# Minibinder design against a bacterial CoA-binding domain-containing protein

Target sequence: MDLIGHLDTPGLRIALVGATDDPGKFGAAIYRDLKRKGYRVYPVNPRRATVDGDPTYAKLGDLPEKPDWVNLVVPPTIGLAVLRECLALGLQRVWLQPGAEDAAILGFLDAHGFAYVARRCIMVESRAQ

Starting binder sequence: QLRAAGYDPEQLERVLADPELLGIFMKIYFARNGIDPSKATPEDLEEFYRFMEEAYKDPEVWREFGFDGSDDYQ

Predicted complex (target, then binder):
Amino acid sequence: MDLIGHLDTPGLRIALVGATDDPGKFGAAIYRDLKRKGYRVYPVNPRRATVDGDPTYAKLGDLPEKPDWVNLVVPPTIGLAVLRECLALGLQRVWLQPGAEDAAILGFLDAHGFAYVARRCIMVESRAQ
Amino acid sequence: QLRAAGYDPEQLERVLADPELLGIFMKIYFARNGIDPSKATPEDLEEFYRFMEEAYKDPEVWREFGFDGSDDYQ
């Protein structure tokens, strides 16, 4: 699946792992930007009760519906644990923000047949729906 | 190499060409450097543009800019 080519899908559901309110982190800007563009965005962060005033989910297993893909904006060591959860849940479409990847992450994705984007910021690729 | 790993230096050109994206990237940059955007000086703006030019030329600068520390997600 070409994730970039599917950004125009109406009602696209994106789980944003690393959503936050810290203005120095991309997870804050990405969450707000994707909401403003009309995407259905689920904020995932076990350390926060809310992001941008919305209730968060502690883990991917808590989501009310299966996302079309998972956006990772967390360090690779945390991302690897999230990818294991993705595999267990059958969520094998992943968008890695710049800095979320390393050799172990990419190796895991390749070994388990994930469809993915890496090193590209979704705010640049996406458009208002 | 850069493009083989999914890095596209033209993403940064797209940011520079889009005032909304540029404003978002600038606010993140200022927040990371302890700069209140409402109080940014001309020197702060010049430093931001130099940073963007550096990130355009060096994928590790771009990668590190995208990095969110682990202290806000455990």

All structures and binding effects described here, however plausible, are computed rather than measured.

Trial 1. In p.Gln11Trp+p.Gln74Trp, binder Gln11 starts out hydrogen-bonded to target Glu125 and the Cys121 backbone, while Gln74 only grazes target Pro46 and Arg47. Predicted binding is unchanged, and the starting design remains the parent. Trp11 loses those bonds, whereas Trp74 spreads over target Val17, Gly18, Asn45 to Arg47, Val74 and Ile78. A loss at one site may offset a gain at the other.

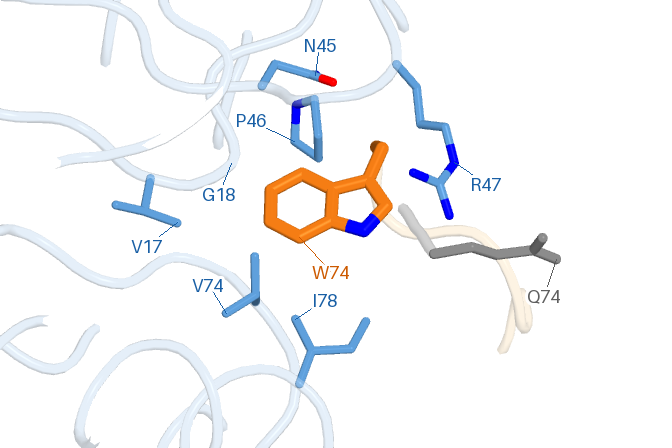
Binder p.Gln74Trp near target Val17, Pro46 and Ile78, with the old binder superposed on the new pose; the old side chain is gray, the new one orange and the target blue. Throughout, dashed lines are the polar contacts of just the one model drawn; the text counts only contacts that most of the models share.

Trial 2. Before p.Glu20Arg+p.Tyr73Met, binder Glu20 pairs with target Arg36, and Tyr73 rests against target Val17, Gly18, Asn45, Pro46, Val74 and Ile78. The pair is predicted to be neutral and is not kept. Arg20 pairs with target Asp33 instead, though close to the positive Arg36 and Lys37, and Met73 retains much of the tyrosine's packing. This patch of mixed charge seems to offer a partner for either sign.

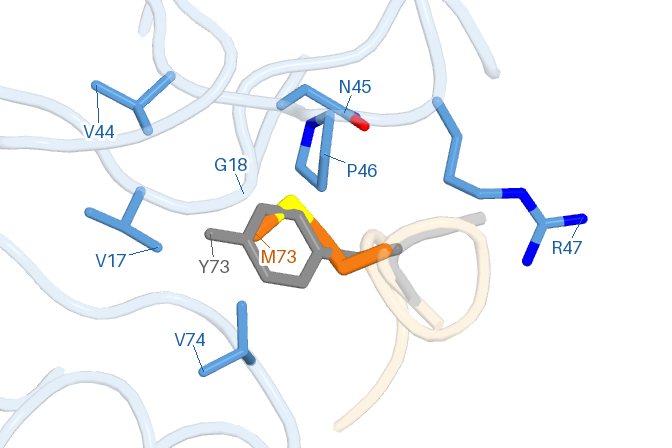
Binder p.Tyr73Met beside target Gly18, Asn45, Pro46 and Val74.

Trial 3. The changes p.Gln11Ser+p.Gly69Val replace the binder's hydrogen-bonding Gln11 and a glycine in helix 4 with no stable target contact. Predicted binding is reduced, so the parent stays. Ser11 scarcely reaches target Val124 and Glu125, and Val69 finds no partner. The lost bonds may matter, although trial 1 tolerates their loss alongside Trp74; a branched side chain may also strain the backbone at 69.

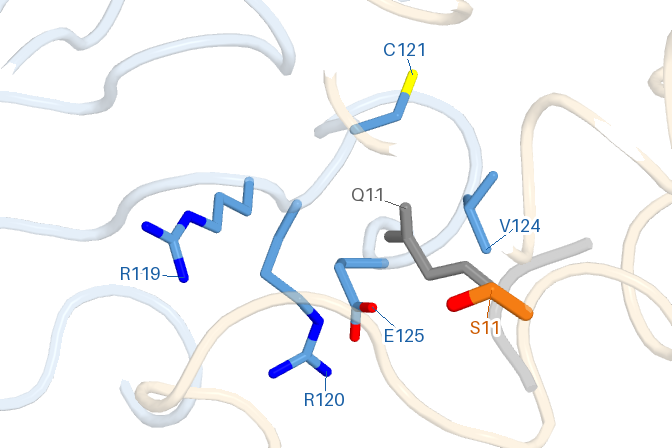
Binder p.Gln11Ser near target Cys121, Val124 and Glu125.

Trial 4. With p.Ser70Met+p.Gln74Asn, two loosely engaged binder loop residues change: Ser70 has no lasting contact, and Gln74 brushes target Pro46 and Arg47. Predicted binding is improved, and this design becomes the parent. Met70 lies against target Val73, Val74, Pro75, Gly99 and Ala100, while Asn74 stays peripheral. Binder Gly69 also gains a backbone hydrogen bond to target Phe26. Covering this nonpolar patch is the likeliest benefit, though neither change is tested alone.

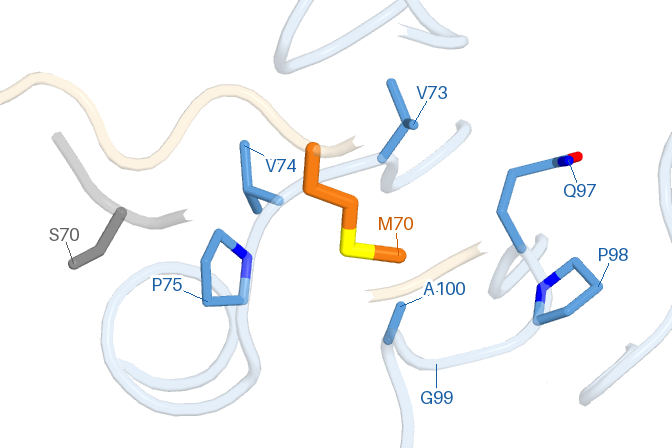
Binder p.Ser70Met among target Val73, Val74, Pro75 and Ala100, with the old binder superposed on the new pose.

Trial 5. Next, p.Met70Gln+p.Tyr73Met alters binder Met70, on that nonpolar patch, and Tyr73, which contacts target Asn45 to Arg47, Val74 and Ile78. The variant underperforms in silico and is dropped. The pose shifts, and Gln70 makes only glancing contact with target Pro75, while Met73 still packs broadly. Since Met73 is tolerated in trial 2, the polar amide at 70 is the stronger suspect.

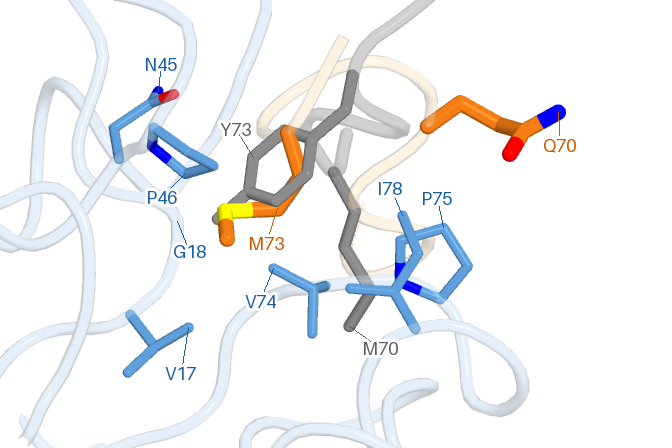
Binder p.Met70Gln+p.Tyr73Met near target Asn45, Pro46, Val74 and Pro75.

Trial 6. The pair p.Ile24Glu+p.Phe65Tyr replaces binder Ile24 in helix 2, which leans on target Met123, and Phe65 in helix 4, which leans on target Phe26. It is computed to be unfavorable and is not adopted. Glu24 leaves Met123 for target Ala29 and a salt bridge with Arg32; Tyr65 stays on Phe26. An exposed ion pair may be poor compensation for nonpolar packing, and the added hydroxyl could carry its own cost.

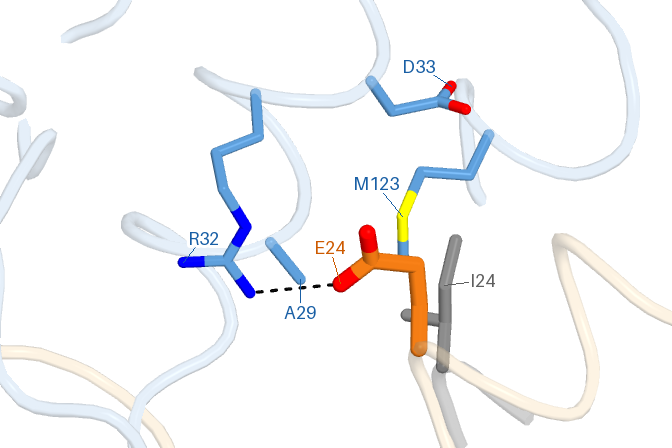
Binder p.Ile24Glu with target Ala29, Arg32 and Met123.

Trial 7. Ahead of p.Phe25Gln+p.Asp71Tyr, binder Phe25 packs against target Phe26 and Met123, and the loop residue Asp71 hydrogen-bonds to target Asn45. Predicted binding is sharply reduced, and the parent stands. In a shifted pose, Gln25 keeps Phe26 but loses Met123, and Tyr71 trades the hydrogen bond for contact with target Val74. Both a hydrophobic contact and a polar anchor disappear, so either change could be responsible.

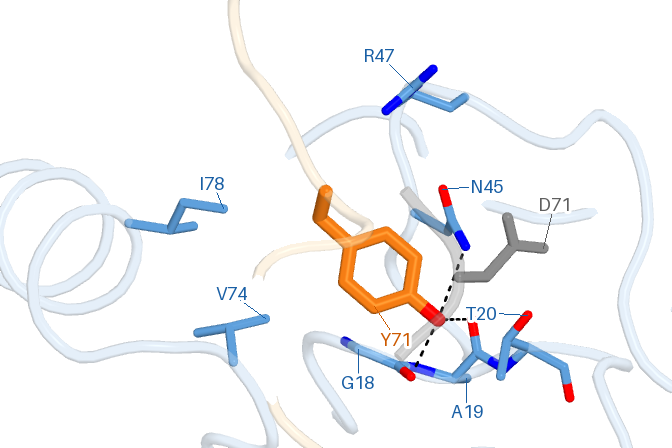
Binder p.Asp71Tyr near target Asn45 and Val74, with the old binder superposed on the new pose.

Trial 8. In p.Gln11His+p.Asp71Arg, the outgoing binder residues are Gln11, bonded to target Cys121 and Glu125, and Asp71, bonded to target Asn45. The combination is predicted to be strongly deleterious and is discarded. His11 preserves the packing and the Cys121 bond, though not the Glu125 bond. Arg71 loses Asn45 and merely skims target Pro75. A positive charge probably suits this region poorly, given the nearby target Lys25 and Arg47.

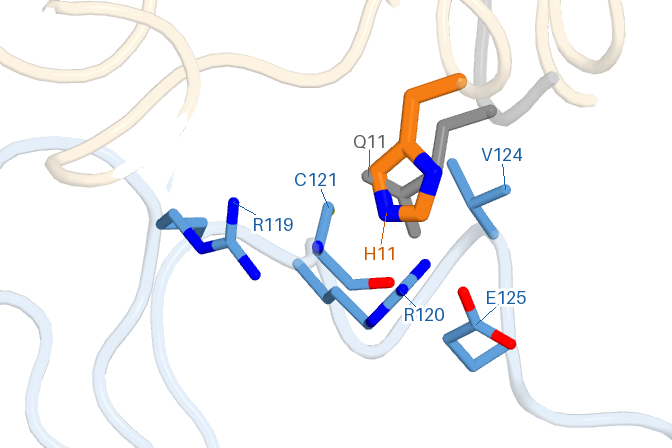
Binder p.Gln11His beside target Arg120, Cys121, Val124 and Glu125.

Trial 9. For p.Leu2Gly+p.Ala31Val, binder Leu2 begins in faint contact with target Tyr116, and Ala31 in helix 2 sits against target Pro23. The variant outperforms the parent in silico and replaces it. Gly2 lightly touches target Phe114 and Tyr116, and Val31 settles on target Gly24. Valine may fit well over the exposed glycine backbone, but these modest contact differences do not clearly explain the gain.

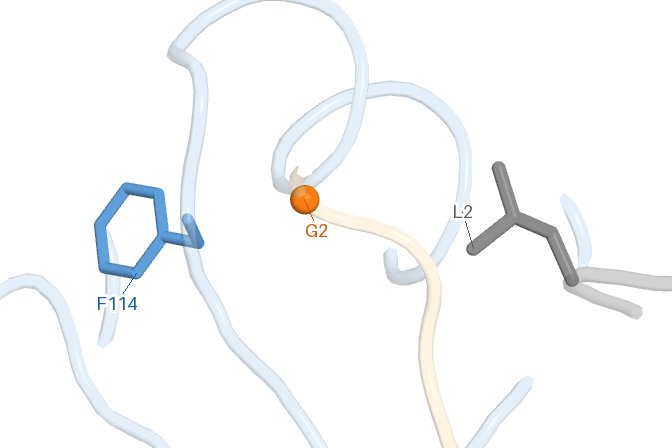
Binder p.Leu2Gly near target Phe114, with the old binder superposed on the new pose.

Trial 10. The changes p.Tyr7Phe+p.Asp71Ser affect binder Tyr7, which lies along target Arg119, and Asp71, which in this parent pairs with target Lys25 as well as bonding to Asn45. They are predicted to impair binding and are not retained. The binder moves, bringing Phe7 onto target Pro98 and Cys121 and leaving Ser71 with just a faint contact to Ile78. Serine, short and uncharged, apparently cannot stand in for the carboxylate.

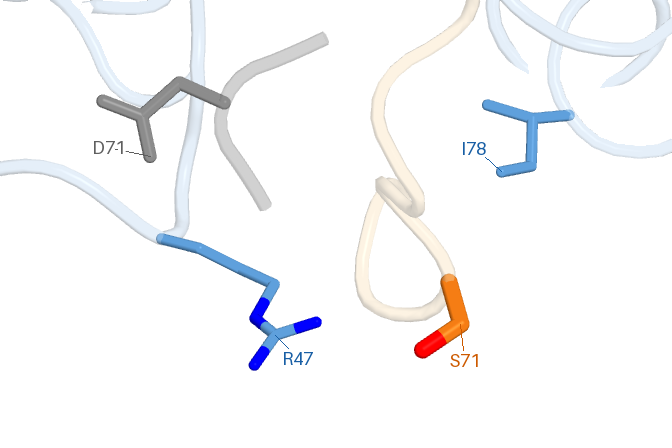
Binder p.Asp71Ser near target Arg47 and Ile78, with the old binder superposed on the new pose.

Trial 11. Before p.Val31Leu+p.Gly69Arg, binder Val31 covers target Gly24, and Gly69 makes its backbone hydrogen bond to target Phe26. Predicted binding is reduced, leaving the parent in place. Leu31 reaches both target Pro23 and Gly24. Arg69 bonds through its backbone to target Lys25 instead of Phe26, and binder Met70 loses target Val73, Pro75 and Gly99. A side chain at 69 may pull its neighbor off the nonpolar patch.

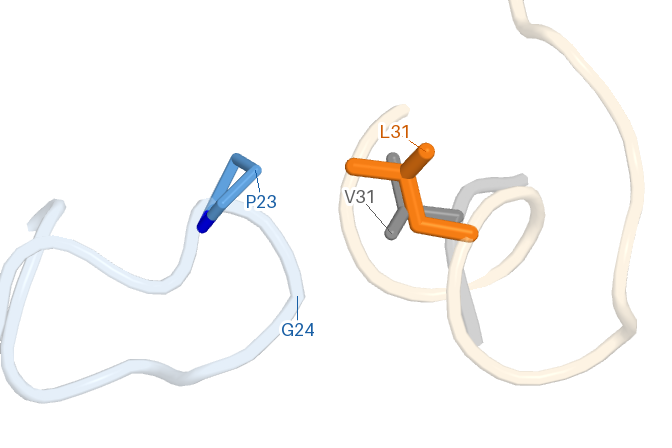
Binder p.Val31Leu against target Pro23 and Gly24.

Trial 12. The pair p.Arg14Glu+p.Gly69Tyr alters binder Arg14 in helix 1, which touches target Val124 and pairs with Glu125, and again the Gly69 that bonds to target Phe26. It is computed to be highly unfavorable and is set aside. Glu14 keeps Val124 and finds another salt bridge, with target Arg127. Tyr69 loses the backbone bond and only brushes target Gly24 and Lys25. Position 69 seems to need glycine, although the charge reversal may add to the damage.

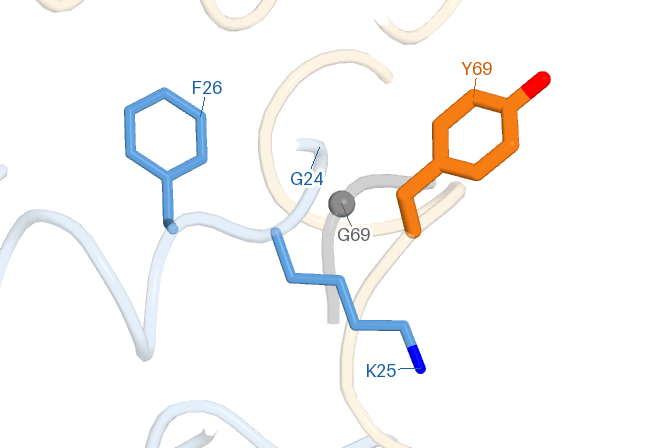
Binder p.Gly69Tyr near target Gly24, Lys25 and Phe26.

Trial 13. In p.Ala5Arg+p.Met70Tyr, binder Ala5 starts with a backbone hydrogen bond to target Ala118, and Met70 with its packing between target Val73 and Ala100. The design underperforms in silico and is not carried forward. Arg5 loses the bond and hardly engages the target. Tyr70 gives up Pro75 but adds target Phe26, Pro98 and hydrogen bonds. The wider contact brings no net benefit, perhaps because the rigid ring fits less well or because Arg5 cancels it.

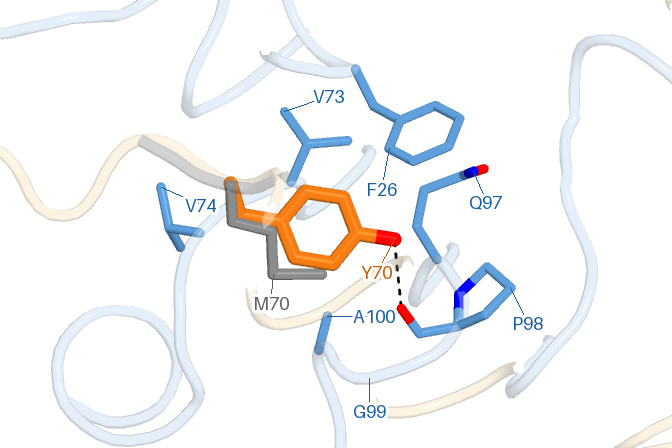
Binder p.Met70Tyr among target Phe26, Val73, Val74, Pro98 and Ala100.

Trial 14. With p.Ile28Pro+p.Phe67Ala, the binder exchanges Ile28 in helix 2, which contacts target Phe26, and Phe67 in helix 4, which covers target Pro75, Pro76 and Gly99. Predicted binding is greatly reduced, and the parent is kept. The pose changes, with Pro28 touching target Gly24 and Phe26 and Ala67 only grazing Val73 and Val74. Proline probably distorts the helix, while alanine is too small to replace a ring lying on the target's prolines.

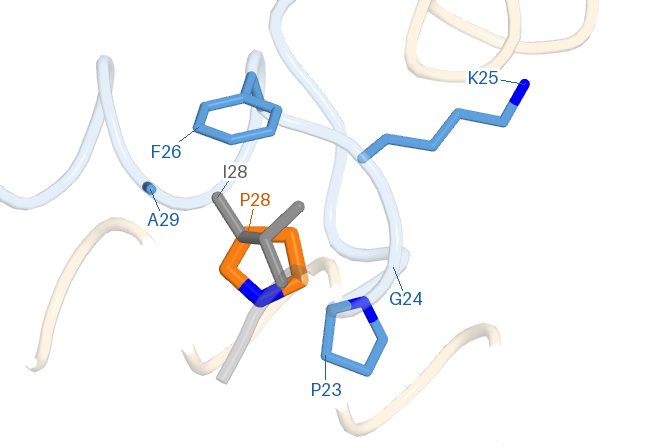
Binder p.Ile28Pro near target Gly24 and Phe26.

Trial 15. The changes p.Glu20Arg+p.Asp71His remove two binder acids: Glu20, paired with target Arg36, and Asp71, held by target Lys25 and Asn45. They are predicted to impair binding severely and are dropped. Arg20 again pairs with target Asp33, and His71 turns to target Arg47 as the pose shifts. Because Arg20 is tolerated in trial 2, losing the aspartate is the more probable cause.

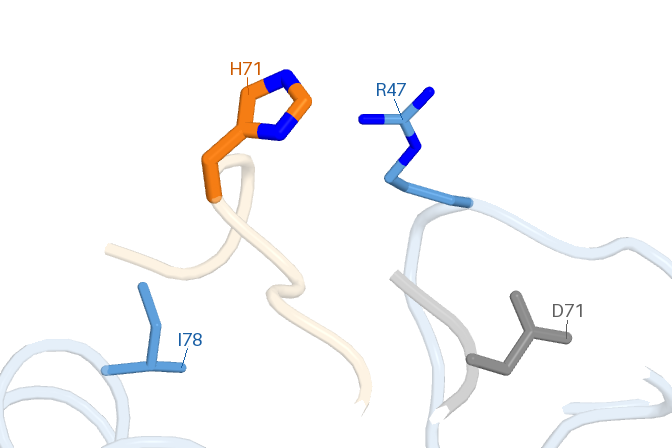
Binder p.Asp71His near target Arg47 and Ile78, with the old binder superposed on the new pose.

Trial 16. Ahead of p.Leu21Gln+p.Phe65Ile, binder Leu21 in helix 2 rests on target Met123 and Val124, and Phe65 on target Phe26. The variant underperforms by a wide margin in silico, so the parent remains. Gln21 keeps its neighbors and adds a hydrogen bond to the Met123 backbone, but Ile65 has no persistent contact and the binder shifts. Losing the aromatic pairing and placing an amide on a nonpolar surface could both contribute.

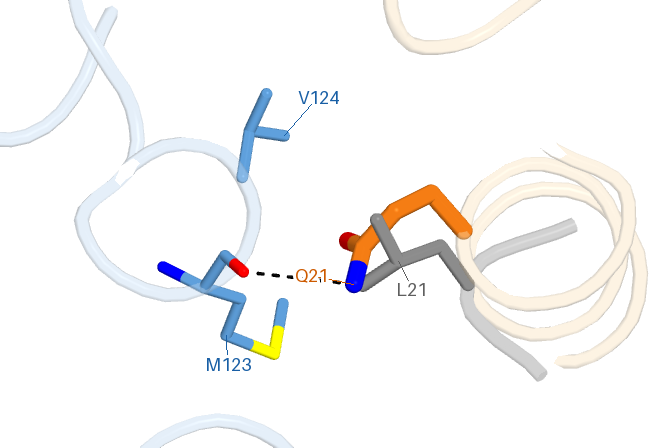
Binder p.Leu21Gln against target Met123 and Val124.

Trial 17. In p.Ala5Gly+p.Asp71Ser, the residues replaced are binder Ala5, backbone-bonded to target Ala118, and Asp71, engaged with target Lys25 and Asn45. The pair is predicted to be deleterious and is not kept. The pose moves, and both new residues lose these interactions and make only weak contacts. The result echoes trial 10, which shares Ser71, though a more flexible backbone at 5 may also play a part.

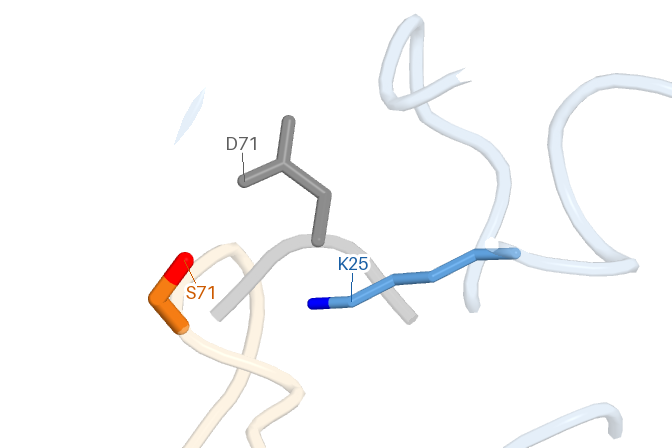
Binder p.Asp71Ser near target Lys25, with the old binder superposed on the new pose.

Trial 18. For p.Ala4Val+p.Tyr7Arg, binder Ala4 begins in light contact with target Tyr116 to Ala118, and Tyr7 lies along target Arg119. Predicted binding is essentially unchanged, and the parent stays. Val4 packs against target Ala118, while Arg7 scarcely meets Arg120 and binder Asp8 loses its salt bridge to that residue. This N-terminal loop appears able to trade one contact for another.

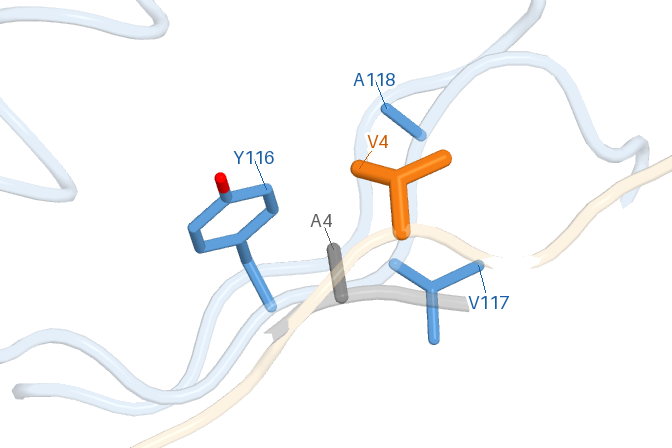
Binder p.Ala4Val beside target Tyr116, Val117 and Ala118.

The best design overall comes from trial 9 and carries p.Leu2Gly+p.Ala31Val+p.Ser70Met+p.Gln74Asn. Its predicted binding is improved over the start, and its interface is modelled with confidence.

Final binder sequence: QGRAAGYDPEQLERVLADPELLGIFMKIYFVRNGIDPSKATPEDLEEFYRFMEEAYKDPEVWREFGFDGMDDYN

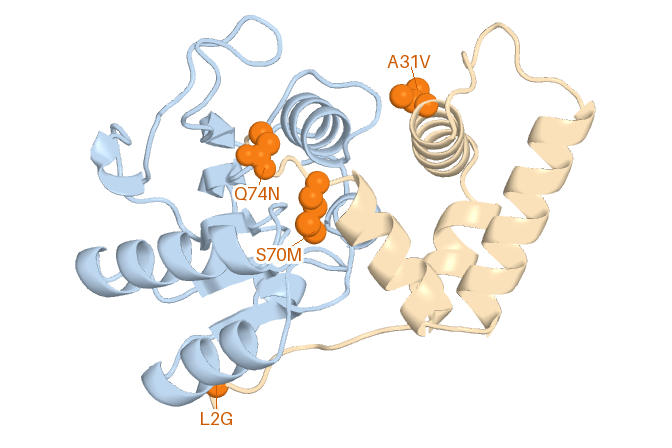
The final complex, with the target pale blue, the binder pale orange and side chains that differ from the start shown as orange spheres.

Every trial pairs two changes, so preferences at single positions are inferences. The predictions most consistently favor the binder segment from 67 to 71: Phe67 over target Pro75 and Pro76, Gly69 bonded to the target Phe26 backbone, a flexible nonpolar Met70 on the patch around target Val73 and Ala100, and an acidic Asp71 facing target Lys25 and Asn45. Every variant replacing Gly69 or Asp71 has reduced predicted binding.

The predictions also favor hydrophobic binder residues at 21, 24, 25 and 28, with Phe65, around target Phe26, Met123 and Val124, and they accommodate Val31 over target Gly24. Binder Ala5, Gln11 and Arg14 supply polar links to target Ala118, Cys121 and Glu125 that seem worth keeping, while binder positions 4, 7, 20, 73 and 74 allow some variation. The changes to avoid, on these predictions, are polar side chains on the nonpolar patches, proline within helix 2, any side chain at 69 and loss of the negative charge at 71.